A nanobody against a Termititenax response regulator

Our target is a two-component system response regulator from Termititenax: MAHKIFIIDDEKSILFLSKAILVTAGYSVSTESDSTRAYQAVLNAKPDLILMDIAMPEVNGIELARNIRANPTLKDTHIFALTGMPELINEHNRIYFEKIIIKPFHMDSLLAELKNFFAGQIVAAYAEKK

Here is the starting nanobody, numbered sequentially along the chain: QVQLVESGGGLVQAGGSLRLSCAASGYKSRSLVMGWFRQAPGKEREGVAAMAGKTDAPLYADSVKGRFTISRDKGKNTVYLQMDSLKPEDTATYYCAALGQMDGNFMLGQWGQGTQVTVSS

Predicted complex (target, then binder):
């Protein structure tokens, strides 16, 4: 089964092109450009990982991440913050995110981060069984 | 500075074909994702087709699958869109875009004027 990635960014062109990259890399990809619909879309999709732009105009990505973390139905969903405004993340809200990736970034680096993240999830799951 | 120049639009009857070209400058990486978007009057710009990754594997919007073919010139930063079996609903201004690693950054270039495609019934 392909890992499920959900991309949230208000720039639709970024979403379309980013989806193309990640689908080619073997992921199942969903996207949402409307920050006001993002929470419900995530709840419906129950992705393995969210790539989330923090500085969205209508709904703050920090608030969205908090709501996701508060929902036990989404306990297995992880969040990477992708942001050009890292100052929005502080010691109190950092805990919502598995990783913070500062824009601009190289796509090859993101792909490597994703590969390492999912490889680590498999190892952790195996260790829990023993 | 990244520049994208679209060409190849025109007026064509339904069922006809057109081939669009997009030349990109200011990009250094062959790992770019390049793609086509379109915008009809009164509608939002939508993604049409993209090429991504080292294999240049294509992604298409459902509305154009089987009719449009995206391709890329290996020796140039040029992407093409072959549009076959055109329908009136394909009428739009077509834009290309790239998402790449120019200057080590993953960012879009600016939108150009685009190229008009008009499909008459």

Every structure I describe, and every gain, loss or tie, is computed rather than measured.

The first mutant has isoleucine in place of both Val33 in CDR1 and Ala52 in CDR2, and the model expects binding to fall sharply. Originally, Val33 rests on target Leu17 and Ile21, and Ala52 on target Ala20 and Ile21. The mutant cannot be placed reliably, so crowding is only a guess. The starting sequence remains our working design.

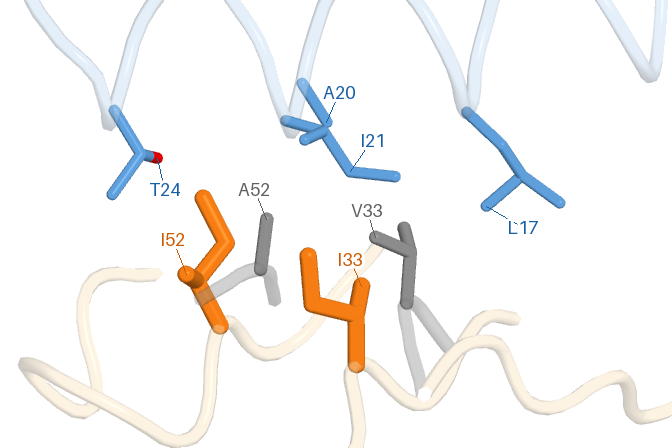
Isoleucine replaces Val33 and Ala52 near target Leu17, Ala20, Ile21 and Thr24, with old side chains gray, new ones orange and target residues blue. Dashes in these pictures mark polar contacts in a single prediction; a bond that most other predictions lack is treated as absent in the text.

Next is glycine in place of Val33, with methionine in place of Phe106 in CDR3. In a word, the prediction is worse. Glycine has no side chain to reach target Leu17 and Ile21. Methionine still meets target Phe105 and Met107, but loses Ile21 and the backbone hydrogen bond to Phe105.

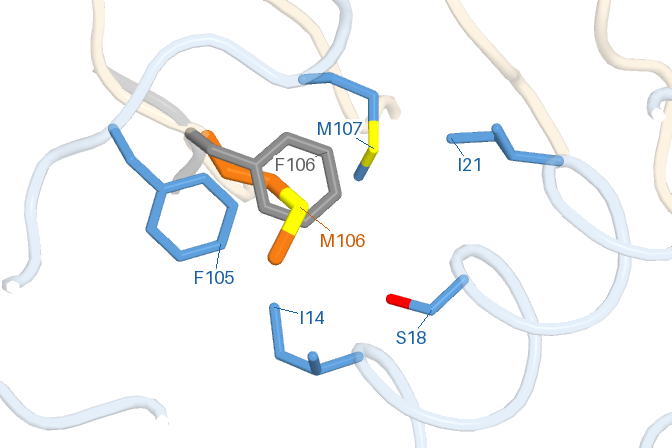
Methionine replaces Phe106, shown with target Ile14, Ile21, Phe105 and Met107.

Against the working design, valine in place of Leu99 with serine in place of Gln101 likely ties on predicted binding. These shorter CDR3 residues only graze their old partners, target Leu17 and His106. Perhaps their neighbours compensate: binder Phe106 gains target Ile14 and Ser18, and binder Leu108 reaches target Leu17.

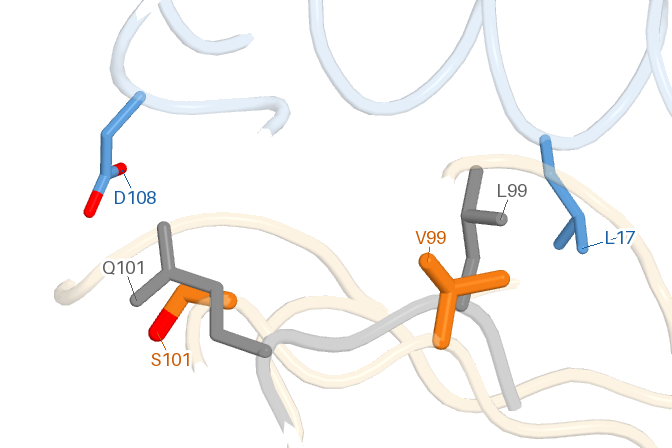
Valine replaces Leu99 and serine replaces Gln101 near target Leu17 and Asp108, with the old binder overlaid on the new pose.

For tryptophan in place of Leu99 and serine in place of Phe106, the model expects binding to fall. Tryptophan lies against target Leu17, as leucine did. The small, polar serine gives up target Ile21, Phe105 and Met107, and leaving that hydrophobic patch may be the cost.

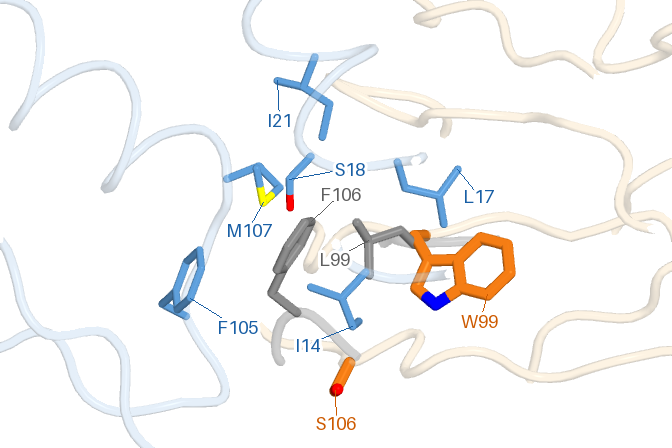
Tryptophan replaces Leu99 and serine replaces Phe106, shown with target Leu17, Ile21, Phe105 and Met107.

Now take tyrosine in place of Gly104 in CDR3, with methionine in place of Phe106. If I had to sum up the prediction, it'd be neutral. Glycine's backbone bonded to target His106. Tyrosine instead hydrogen-bonds to target Asp9 and the Phe105 backbone, and covers Ile14, Lys103 and Phe105. Methionine finds no lasting partner, so gain and loss may cancel.

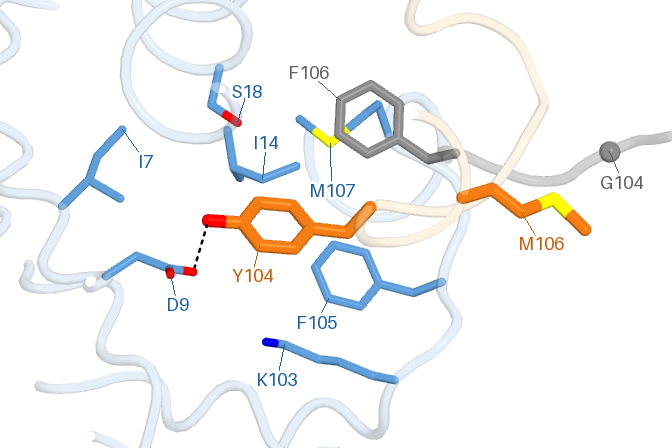
Tyrosine replaces Gly104 and methionine replaces Phe106 near target Asp9, Ile14, Lys103 and Phe105, with the old binder overlaid.

Against the working design, tyrosine in place of Gln101 with arginine in place of Asn105 likely loses on predicted binding. Tyrosine keeps the contact with target His106, but arginine lets go of target Pro104. Binder Gly104 also loses its hydrogen bond, suggesting that CDR3 sits less snugly.

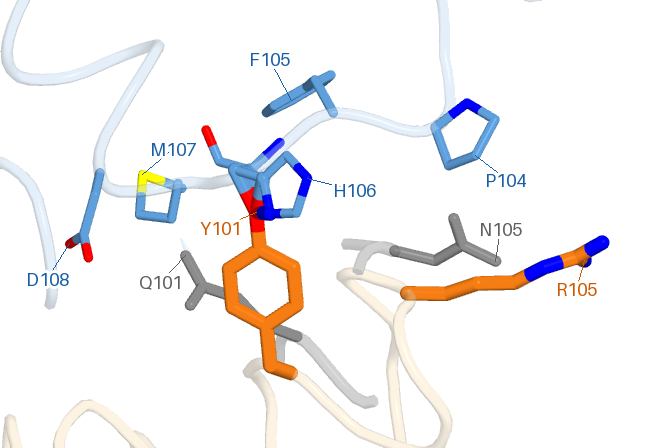
Tyrosine replaces Gln101 and arginine replaces Asn105, shown with target Pro104 through Asp108.

For glutamate in place of both Gln101 and Phe106, the model expects binding to hold. Glu106 abandons the ring's packing and merely brushes target Ile14. Glu101 trades target His106 for a backbone hydrogen bond with target Met107, though it sits near the like-charged Asp108. The binder's own Met107 settles onto target Ser13 and Leu17, which may compensate.

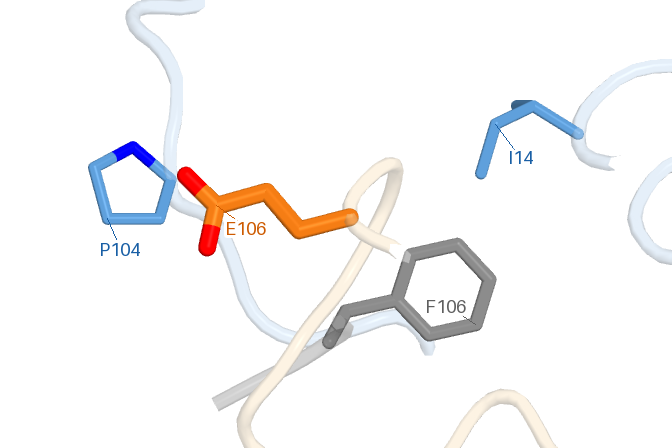
Glutamate replaces Phe106 near target Ile14 and Pro104, with the old binder overlaid.

Consider valine in place of Gly35 in CDR1 and glutamine in place of Thr55 in CDR2. Briefly put, the prediction is much worse. The original residues only skim target Leu17 and Thr24, respectively. Glutamine makes no stable contact, while valine meets target Phe16 and the binder's framework Phe37 loses it. I suspect the added bulk disturbs existing packing.

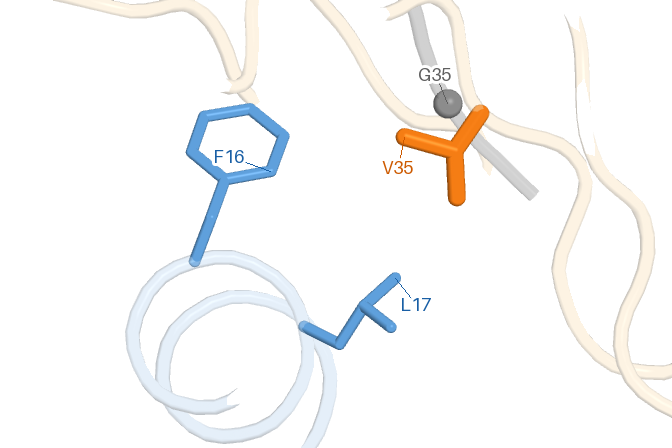
Valine replaces Gly35 beside target Phe16 and Leu17.

Against the working design, still our starting sequence, tyrosine in place of Leu32 with valine in place of Ala52 likely wins on predicted binding. Leu32 in CDR1 had no consistent partner, whereas tyrosine lies against target Ile21 and Met107 and hydrogen-bonds to Asp108. A ring with a polar tip plausibly suits this greasy patch with its acidic edge. Valine keeps target Ala20 and Ile21 and adds Thr24, and binder Lys54 gains a salt bridge to target Asp108. Although CDR3 loses backbone hydrogen bonds, both mutations carry forward.

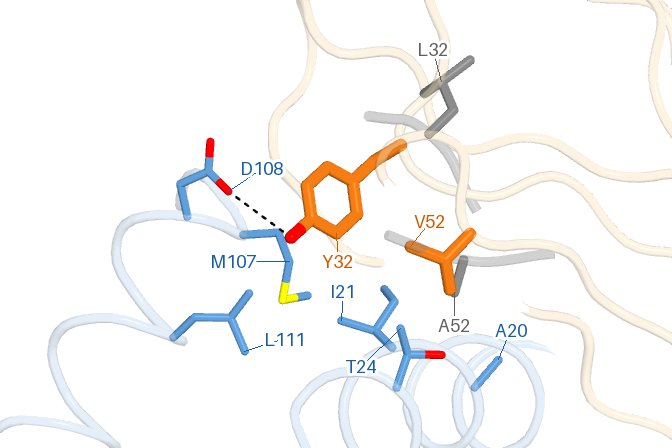
Tyrosine replaces Leu32 and valine replaces Ala52 near target Ala20, Ile21, Thr24, Met107 and Asp108.

For leucine in place of Tyr32 and isoleucine in place of Ala50 in CDR2, the model expects binding to fall steeply. The reversion removes tyrosine's contacts. Isoleucine keeps target Phe16 and adds Ala20, but binder Val33 and Phe37 come away from target Leu17. Either mutation could be responsible.

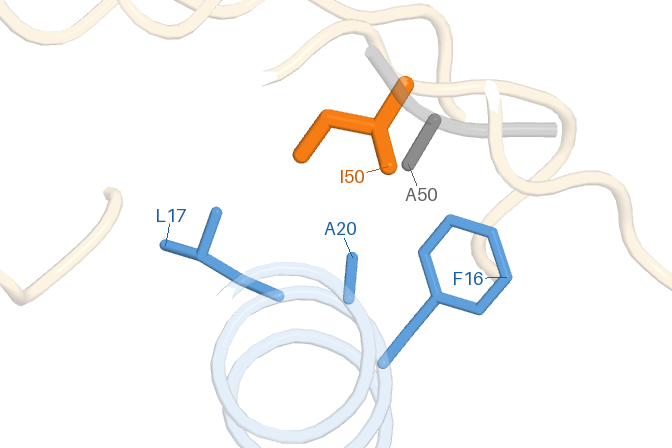
Isoleucine replaces Ala50 beside target Phe16, Leu17 and Ala20.

Then we have isoleucine in place of Val33 and leucine in place of Val52. My summary of the prediction is far worse. Position 33 trades target Leu17 for Ala20, and position 52 trades target Ile21 and Thr24 for Val23. The nanobody shifts and its bonds to target Asp108 break, as though the larger side chains push it out of register.

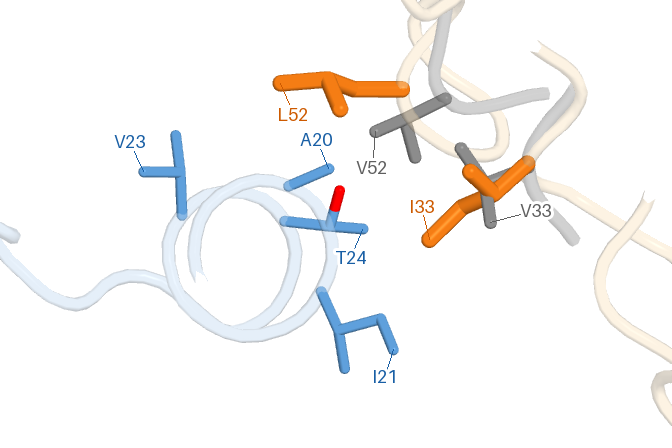
Isoleucine replaces Val33 and leucine replaces Val52 near target Ala20, Ile21, Val23 and Thr24, with the old binder overlaid.

Against the working design, asparagine in place of Val33 with serine in place of Gly104 likely loses heavily on predicted binding. Serine, like glycine, only grazes target Phe105 and His106. Asparagine keeps target Ile21 but drops Leu17, and the binder's bonds to target Asp108 disappear. A polar amide probably suits this hydrophobic spot poorly.

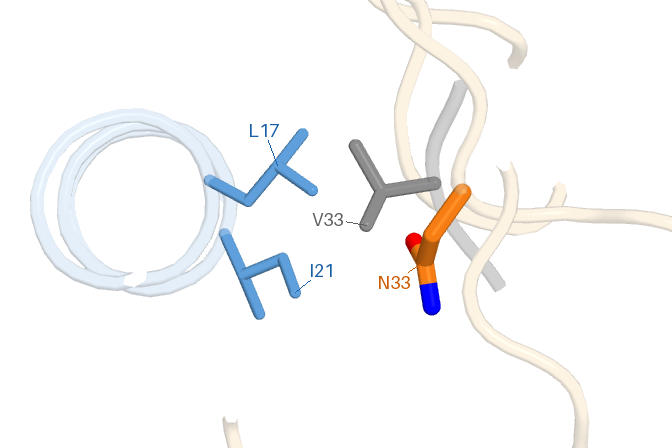
Asparagine replaces Val33 beside target Leu17 and Ile21.

For isoleucine in place of Val33 and alanine in place of Phe106, the model expects a large drop in binding. Isoleucine retains valine's partners, while alanine loses target Ile14, Ser18, Phe105 and Met107. Binder Tyr32 also loses its hydrogen bond. I cannot separate the two mutations' effects.

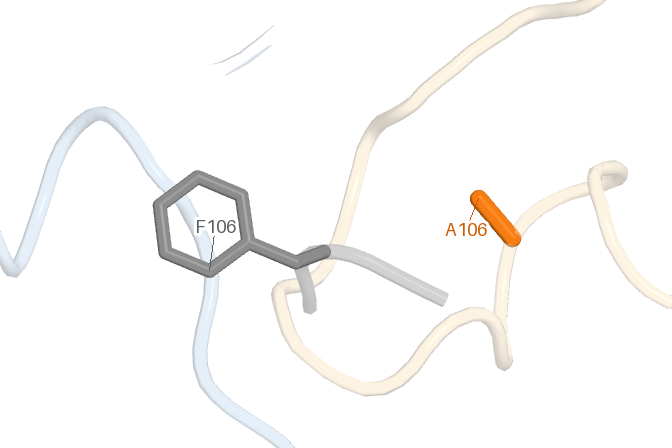
Alanine replaces Phe106, with the old binder overlaid and no target residue close enough to draw.

Now comes phenylalanine in place of Leu59 in CDR2, with arginine in place of Phe106. In a word, the prediction is better. Leucine touched target Lys19 and Ala20, and the broader ring also spans Phe16 and Val23 along that helix. Arginine only brushes target Ile14, but binder Asn105 now hydrogen-bonds to target Asp9 and meets target Phe105. These gains may outweigh the old ring's lost packing, and both mutations join the working design.

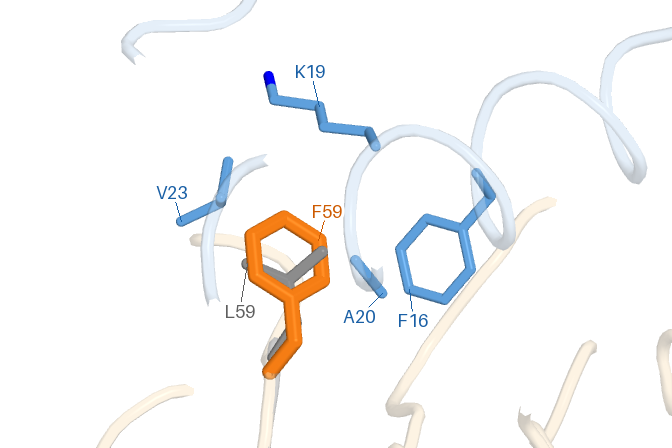
Phenylalanine replaces Leu59 beside target Phe16, Lys19, Ala20 and Val23.

Against this working design, leucine in place of both Val52 and Phe59 likely loses by a wide margin on predicted binding. Position 52 gives up target Ile21, and position 59 gives up target Val23. The salt bridge from binder Lys54 goes too, suggesting that CDR2 no longer seats well.

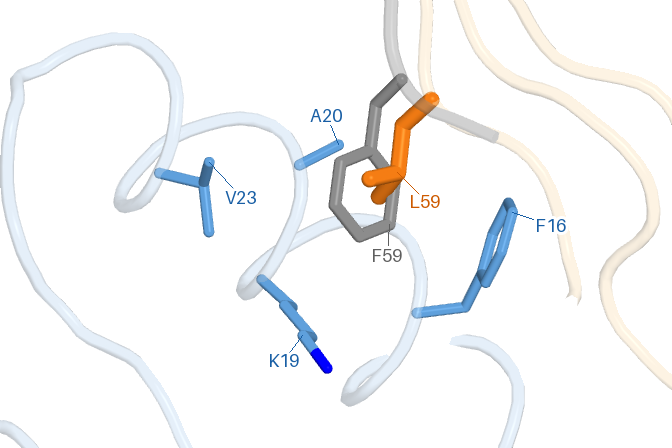
Leucine replaces Phe59 beside target Phe16, Lys19, Ala20 and Val23.

For valine in place of Ala50 and lysine in place of Phe59, the model expects binding to fall a long way. Valine presses on target Phe16, which alanine only skimmed. Lysine leaves target Phe16 and Lys19 and reaches toward Thr24, perhaps repelled by the like charge. Binder Tyr32 loses its hydrogen bond, and binder Glu44 its salt bridge to target Lys12.

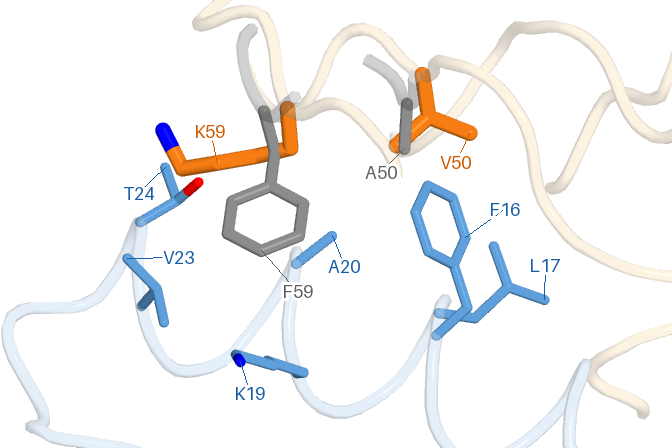
Valine replaces Ala50 and lysine replaces Phe59 near target Phe16, Lys19, Ala20, Val23 and Thr24.

The best design overall therefore carries Tyr32, Val52, Phe59 and Arg106. Its interface is modelled with confidence, and it is predicted to bind far better than the start: QVQLVESGGGLVQAGGSLRLSCAASGYKSRSYVMGWFRQAPGKEREGVAAMVGKTDAPFYADSVKGRFTISRDKGKNTVYLQMDSLKPEDTATYYCAALGQMDGNRMLGQWGQGTQVTVSS

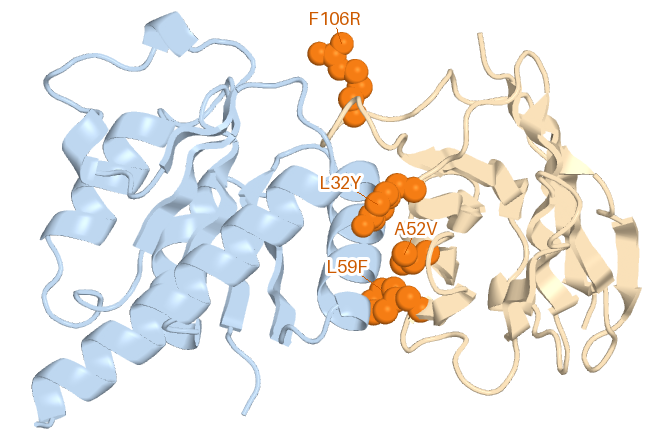
The whole final complex has the target in pale blue, the binder in pale orange and the changed side chains as orange spheres.

So what does this target want? The predictions favor closely fitted hydrophobic side chains along its helix from Phe16 to Thr24: valines at binder positions 33 and 52, phenylalanines at 37 and 59, and Leu99. They also favor polar partners around that patch, with binder Tyr32 and Lys54 meeting target Asp108, binder Glu44 meeting target Lys12, and binder Asn105 meeting target Asp9. CDR3 adds backbone hydrogen bonds to target Phe105 and Met107, and can apparently spare the ring at its own position 106 when other contacts take over.

The predictions discourage extra bulk at binder positions 35 and 50, isoleucine or leucine at 52, lysine at 59, and glycine, asparagine or even isoleucine at 33. These mutations all come in pairs, so take each single-position preference as an inference.